User: A glutamate on a helix of the target, a STAS domain-containing protein from Ruegeria, faces an arginine in the model of this nanobody complex. What does the rest of the site look like?

Target: MEINVIQHDGYAQLVVTGRIDSSTAPQFEGALIGQLDGATTSTLVDMTAVDFVSSAGLRVFLMGAKKVKGTAAQMILCAMNDNIRNVFKMSGFDRILSIADSLEDGVGQVSS

Starting nanobody: EVQLVESGGGQVETGGSLRLSCQASGSIFSIRFMAWFRQRPGKEREFVATISPSGDGTTYGSSVKGRFTISRDNAKSTVYLQMNSLKPEDTAVYYCYAGLNLGSSWGQGTQVTVSS

Predicted complex (target, then binder):
Amino acid sequence: MEINVIQHDGYAQLVVTGRIDSSTAPQFEGALIGQLDGATTSTLVDMTAVDFVSSAGLRVFLMGAKKVKGTAAQMILCAMNDNIRNVFKMSGFDRILSIADSLEDGVGQVSS
Amino acid sequence: EVQLVESGGGQVETGGSLRLSCQASGSIFSIRFMAWFRQRPGKEREFVATISPSGDGTTYGSSVKGRFTISRDNAKSTVYLQMNSLKPEDTAVYYCYAGLNLGSSWGQGTQVTVSS
């Protein structure tokens, strides 16, 4: 799993590559939750290159949602492939998390 | 409650090396991960590296991958950041970060200055 953080004017783009599974979830949690903790700007989690998300990975996203709850900053996930999108749908997580269909749509949401 | 104390910062020339340490104390069994972040002048805080509780899993920010190495000594409750091939762009305050069962903890930071 690789993580690249790109700072933009008004938001951060967190590009995740590879698998978010039980062996990588602790490292992903550290990167994501630390990025969100005390953040004054929103974070766009770019999932273009994510090919797998386990239940451990889903829990990290829930912890991220909790971290931003009640703050002015948002956490928005975007650009999931069909398999990942279906995992979030079947788990009901698409109703809990802020998800955009594409990177462009995600950028529009964090820039509003 | 967990207290984090960073050390090992300082001034170094381009191409040099430094080793940062972060010692954890207090309720250390509640720690779920340890990480390094940095804040460069005029920039938002950014991810540098993270390490799993066992020490077997590591992840790096793309700007430091291949140059920096995160490690831990669980007997000493200490996480290290070995920084090699330092560049002026690495000048920042480096923060240790720990995730807890309830909440999180930041260190006070240690200054790293890389001169050209």

Model: That glutamate, E29, belongs to the target's helical stretch from P26 to Q35, which both CDR loops and framework cover. The nanobody also reaches the target's N-terminal strand and loop residue D37. Numbering is sequential along each chain, not by an antibody scheme. All structures and outcomes here are computed, and none is confirmed by experiment.

User: What happens with R32V and T50N in the nanobody?

Model: R32 in CDR1 forms a salt bridge with target E29, and T50 in CDR2 rests against target Q27. Predicted affinity falls sharply. The candidate has no reliable pose, so its contacts are unknown, but valine cannot supply the charge that pairs with a glutamate. The starting design remains the parent sequence, the best so far and the basis for the next candidate.

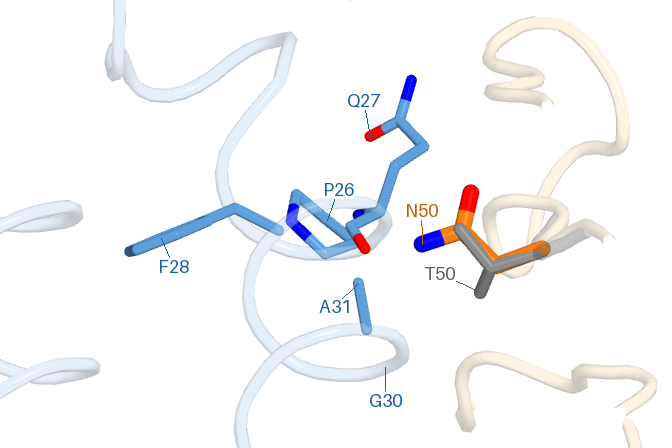
T50N overlaid on the parent pose near target Q27 and G30, with the old side chain gray, the new one orange and target residues blue. Throughout, dashed lines are the polar contacts of just the one model drawn; the text counts only contacts that most of the models share.

User: And S52T with T59M?

Model: Both lie in CDR2, where S52 grazes target P26 and Q27, and T59 lies against target I3 and Q27. The pair is predicted to be advantageous, and this candidate becomes the parent sequence. T52 only brushes P26, while M59 keeps both contacts and adds target M1, suggesting that a longer nonpolar side chain fills this spot better. In the framework, R45 and F47 gain backbone hydrogen bonds to target Q35 and S62 pairs its backbone with that of target I3, though W106 loses target D37.

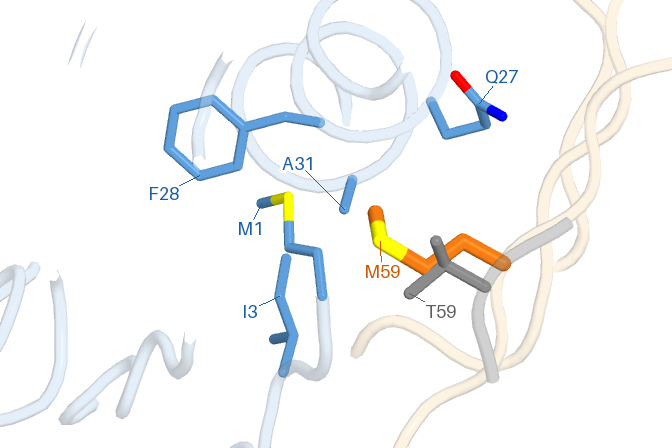
T59M beside target M1, I3 and Q27.

User: What about F33L and G57H?

Model: F33 in CDR1 covers target E29 and G30, and G57 in CDR2 just reaches target Q27. The calculation strongly disfavors this candidate and cannot place it confidently. Leucine may miss the flat contact a ring makes over a helix glycine, or histidine may crowd CDR2.

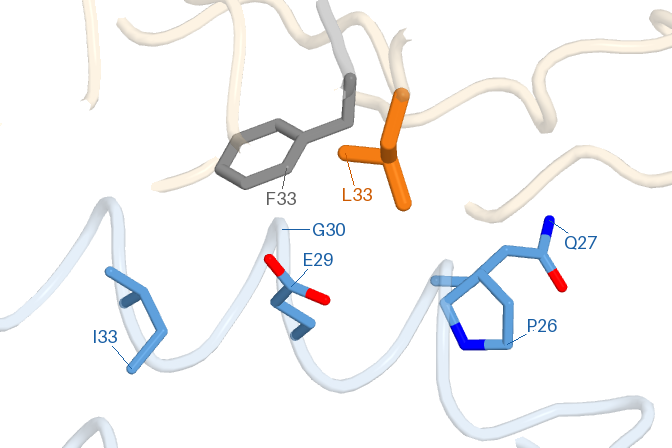
F33L beside target E29 and G30.

User: How do R32N and T52I fare?

Model: R32 pairs with target E29, while T52 skims target P26. Predicted affinity falls far below that of the parent sequence, and no dependable pose emerges. Asparagine is polar but short and neutral, so it probably cannot stand in for arginine.

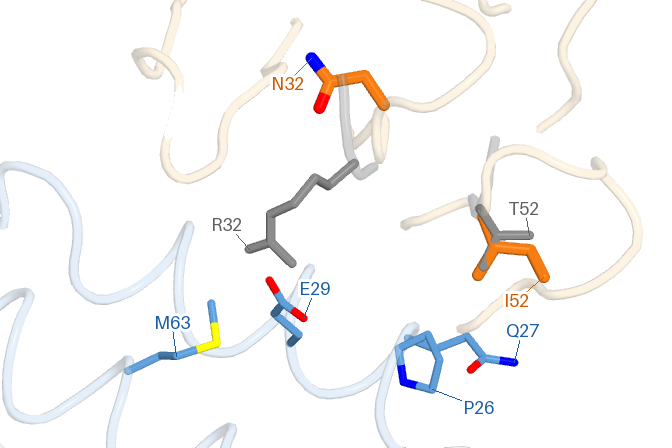
T52I and R32N overlaid on the parent pose near target P26 and E29.

User: Suppose R32L comes with T58Y.

Model: R32 makes the salt bridge, and T58 in CDR2 has only glancing contact with target Q27. These replacements are predicted to be severely damaging. The binding arrangement becomes uncertain, plausibly because leucine leaves target E29 without its charged partner.

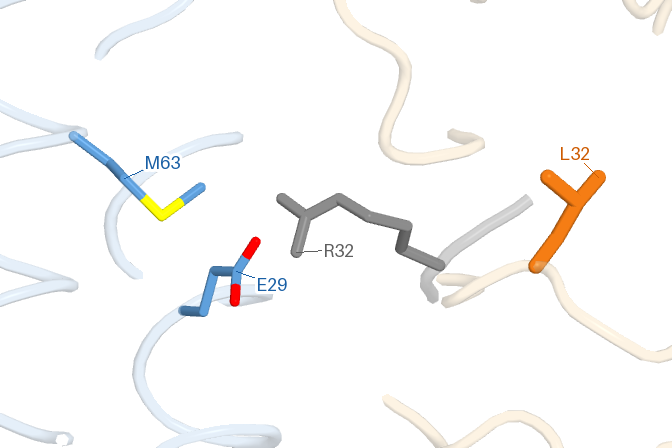
R32L overlaid on the parent pose near target E29 and M63.

User: What do R32Y and T50I do?

Model: In the parent sequence, R32 meets target E29 and T50 sits against target Q27 and G30. The candidate is heavily disfavored, with no trustworthy pose. Tyrosine offers bulk and a hydroxyl but no positive charge, which may explain the loss, although isoleucine could also crowd the helix.

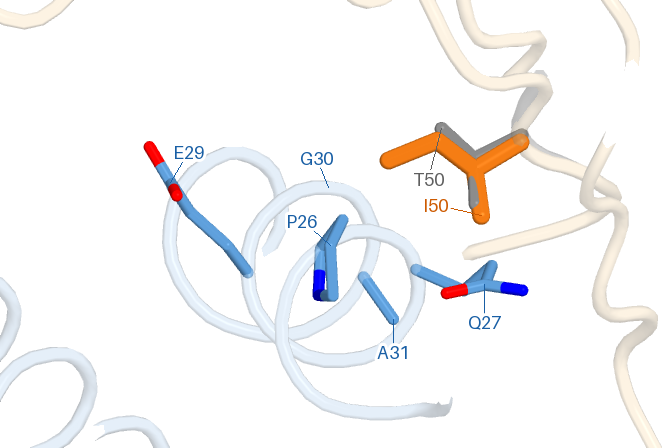
T50I overlaid on the parent pose near target Q27 and G30.

User: And T50A with M59T?

Model: T50 touches target Q27 and G30, and M59 spans target M1, I3 and Q27. There is a large fall in predicted affinity, and the model settles on no clear placement. Both side chains get shorter, so CDR2 presumably loses packing in two places.

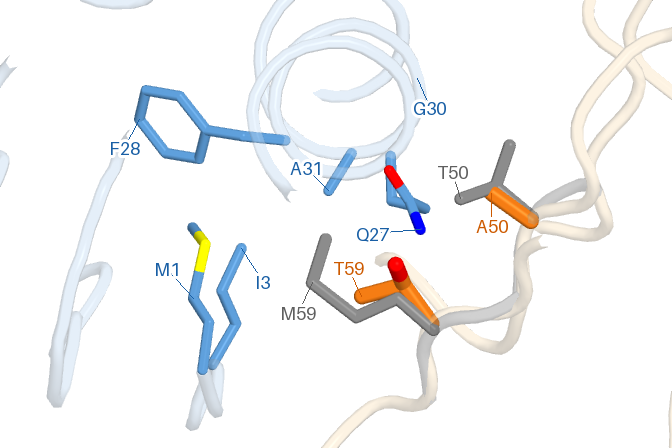
M59T and T50A overlaid on the parent pose near target M1, I3, Q27 and G30.

User: What if R32N is paired with G57S?

Model: R32 bridges to target E29, and G57 sits at the edge of target Q27. The calculation disfavors this by a wide margin and leaves the pose unresolved. R32N has now fared alike with two different partners, which points toward the missing charge without isolating it.

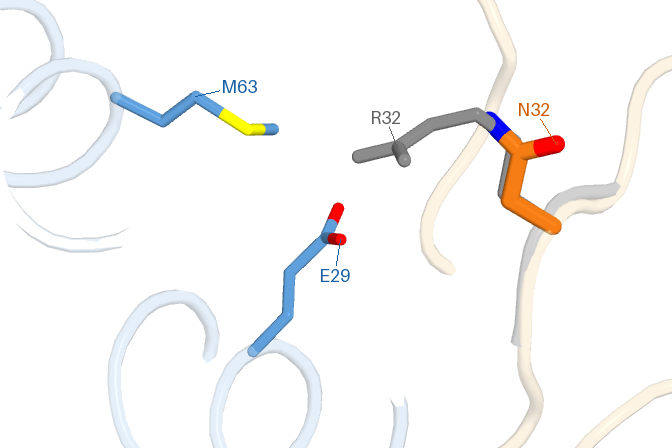
R32N overlaid on the parent pose near target E29 and M63.

User: What about F33V and Y97L?

Model: F33 lies over target E29 and G30. Y97 in CDR3 presses against target G34 and D37 and hydrogen bonds to the latter. Replacing both is predicted to be very damaging. No firm pose shows why, but two rings disappear, and a leucine side chain cannot donate a hydrogen bond.

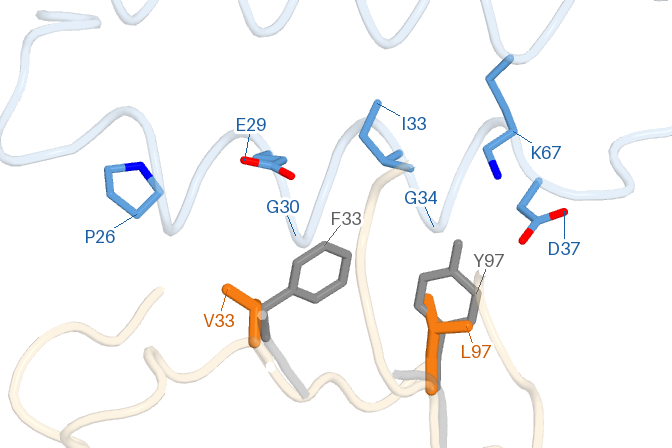
F33V and Y97L overlaid on the parent pose near target E29, G30, G34 and D37.

User: How does R32L do alongside M59V?

Model: R32 holds target E29, and M59 lies across target M1, I3 and Q27. Predicted affinity falls steeply, and the nanobody's placement is in doubt. Leucine cannot form the salt bridge, and valine is probably too short to cover what methionine does.

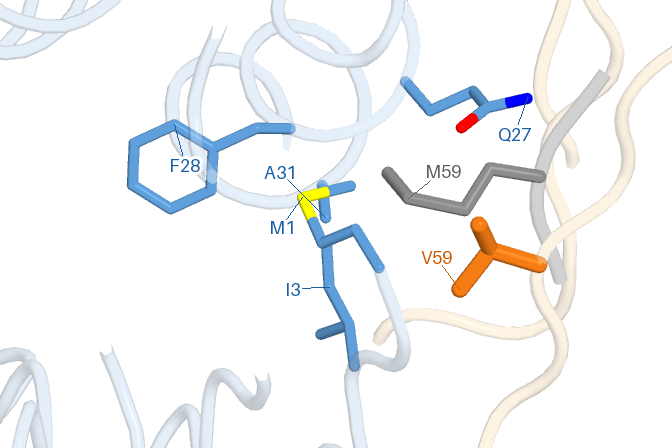
M59V beside target M1, I3 and Q27.

User: And T58I with L102D?

Model: T58 grazes target Q27, while L102 in CDR3 has no consistent contact with the target. Predicted affinity rises, and both replacements enter the parent sequence. I58 still only grazes Q27, and D102 finds no steady partner. Elsewhere, nanobody T52 settles against target P26 and framework F37 loses target A31. These small shifts do not clearly explain the gain.

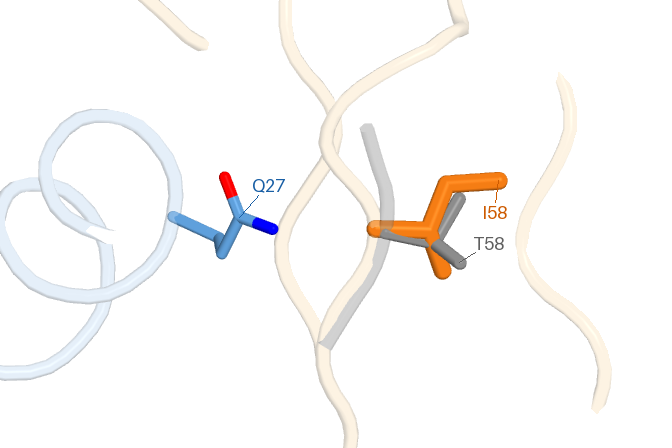
T58I beside target Q27.

User: What comes of F33I and S104G?

Model: F33 covers target E29 and G30, and S104 in CDR3 hydrogen bonds to target D37. The pair is predicted to be highly damaging. I33 touches target P26 and E29 but leaves G30, and G104 has no lasting contact. Nanobody R32 also loses its salt bridge, so the neighboring ring may help position it. Framework W106 picks up target G34 and a hydrogen bond to D37, apparently too little to compensate.

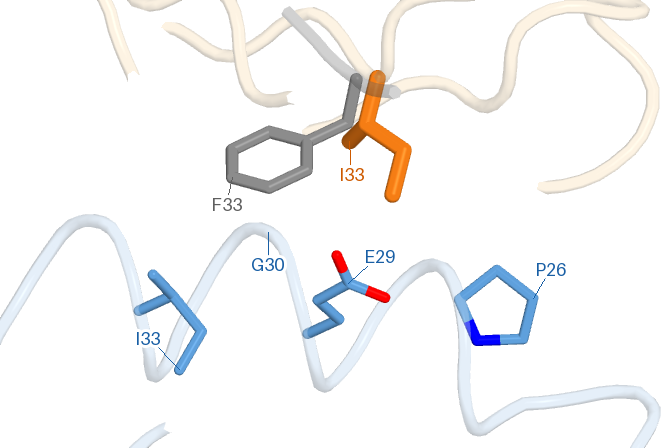
F33I beside target P26, E29 and G30.

User: Suppose the replacements are F33Y and T50V.

Model: F33 rests on target E29 and G30, and T50 on target Q27 and G30. The calculation favors this candidate, making it the parent sequence. Y33 keeps both ring contacts, while V50, a nonpolar residue shaped like threonine, keeps only Q27. In the framework, F37 regains target A31, E44 makes a backbone hydrogen bond to target Q7, and E46 meets target V5. Nanobody T52 eases off target P26, and S62 loses a hydrogen bond to target N4. Preserving both shapes may let the framework seat more closely, but neither replacement can be credited alone.

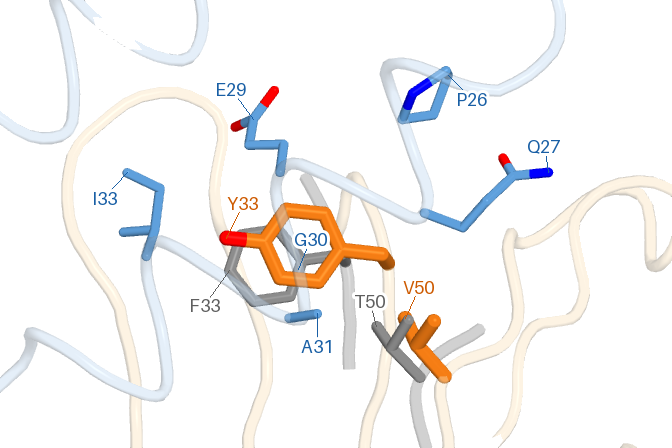
F33Y and T50V beside target Q27, E29 and G30.

User: What about T52D and I58E?

Model: T52 lightly touches target P26 and Q27, and I58 skims Q27. A large fall in predicted affinity follows, with no convincing pose. Two added negative charges may be repelled by a target surface that already carries E2 and E29.

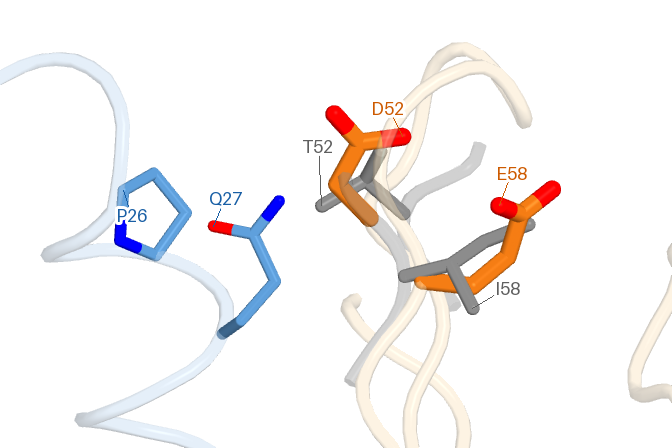
T52D and I58E beside target P26 and Q27.

User: How do Y33H and V50E fare?

Model: Y33 lies on target E29 and G30, and V50 against target Q27. The candidate is strongly disfavored, and its contacts cannot be read reliably. Histidine is a smaller, more polar ring, and burying a glutamate against the helix is likely to be costly.

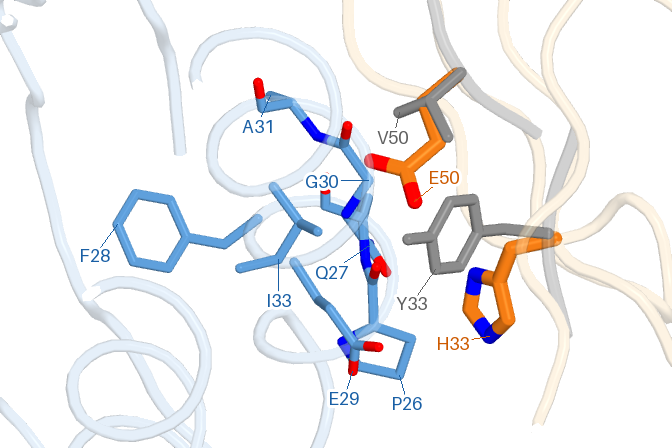
Y33H and V50E overlaid on the parent pose near target Q27, E29 and G30.

User: And G57D with Y97Q?

Model: G57 just reaches target Q27, while Y97 contacts target G34 and hydrogen bonds to target D37. Predicted affinity falls a long way, and the complex is poorly defined. Glutamine can donate a hydrogen bond but lacks the ring, and aspartate may strain a loop that relies on glycine's flexibility.

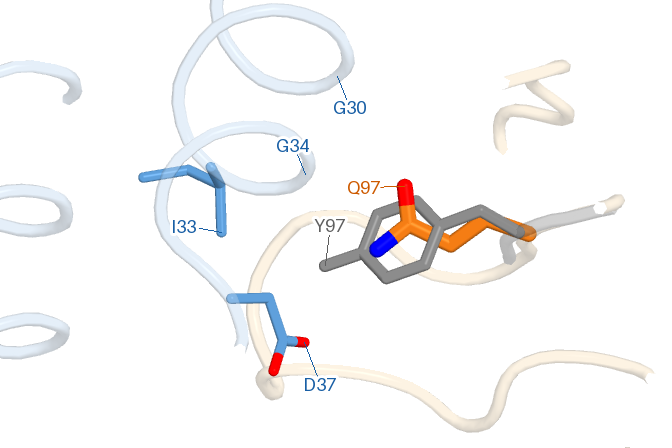
Y97Q overlaid on the parent pose near target G34 and D37.

User: What do I58T and M59T do?

Model: I58 brushes target Q27, and M59 reaches target M1, I3 and Q27. Restoring both starting threonines is predicted to be very damaging. T58 still brushes Q27, but T59 keeps only I3. Framework E44 loses its bond to target Q7, though W106 gains one to target D37. The reduced packing at nanobody position 59 seems the likelier cause.

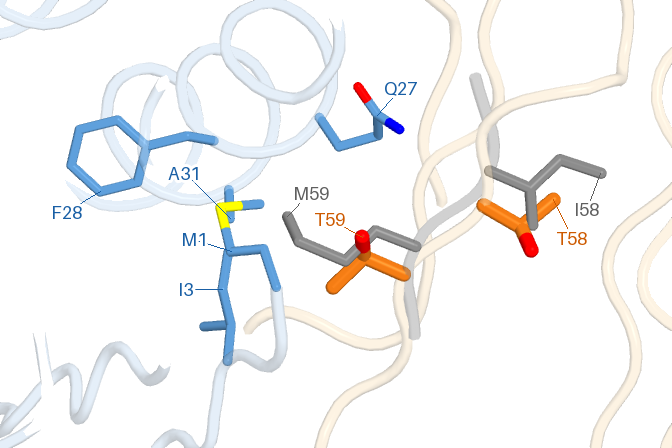
M59T and I58T beside target M1, I3 and Q27.

User: What happens with I58S and S104H?

Model: I58 has marginal contact with target Q27, and S104 hydrogen bonds to target D37. The calculation heavily disfavors the pair. S58 stays marginal, while H104 gives up D37 and leans on target I33. Framework W106 gains target G34 and a bond to D37, and S62 trades a hydrogen bond to the backbone of target I3 for one to target N4. Both replacements of S104 lose its hydrogen bond, which suggests that it matters.

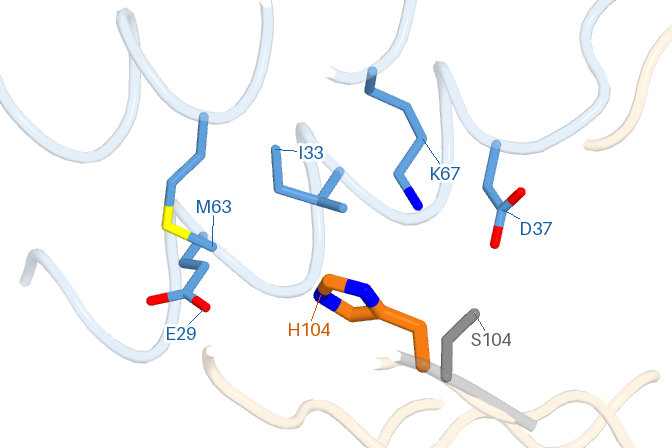
S104H beside target I33 and D37.

User: Which design is best overall, and what does this target want from a binder?

Model: The best carries F33Y, T50V, S52T, T58I, T59M and L102D. Its modelled interface is confident, and its predicted affinity is far above that of the starting design.

Final nanobody: EVQLVESGGGQVETGGSLRLSCQASGSIFSIRYMAWFRQRPGKEREFVAVITPSGDGIMYGSSVKGRFTISRDNAKSTVYLQMNSLKPEDTAVYYCYAGLNDGSSWGQGTQVTVSS

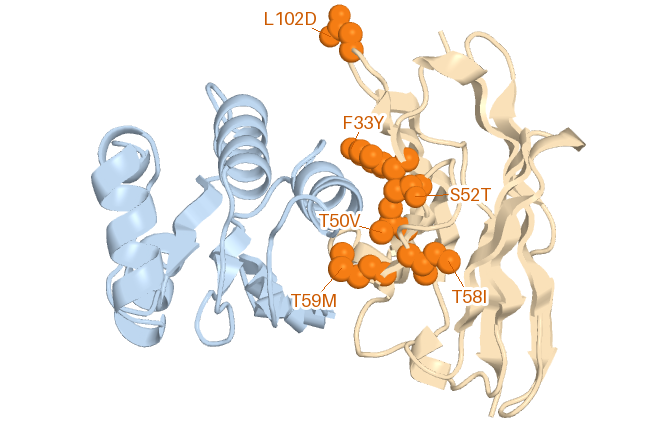
The whole final complex, with the target pale blue, the nanobody pale orange and side chains that differ from the start as orange spheres.

Along the target's helix, the predictions favor arginine at nanobody position 32 to pair with target E29, phenylalanine or tyrosine at 33 over target E29 and G30, and a compact valine or threonine at 50 against target Q27. At 59 they favor a long nonpolar methionine reaching target M1, I3 and Q27. Target D37 is best served by hydrogen bonds from nanobody Y97 and S104. The framework carries much of the rest, with F37, R45 and F47 on the helix and E44, E46, S62 and K65 along the target's N-terminal strand.

The predictions disfavor candidates that remove the nanobody's charge at 32, lose the large rings at 33 or 97, shorten 59, replace G57 or S104, or add acidic residues to CDR2. Because every replacement comes paired with another, these preferences for single positions remain inferences.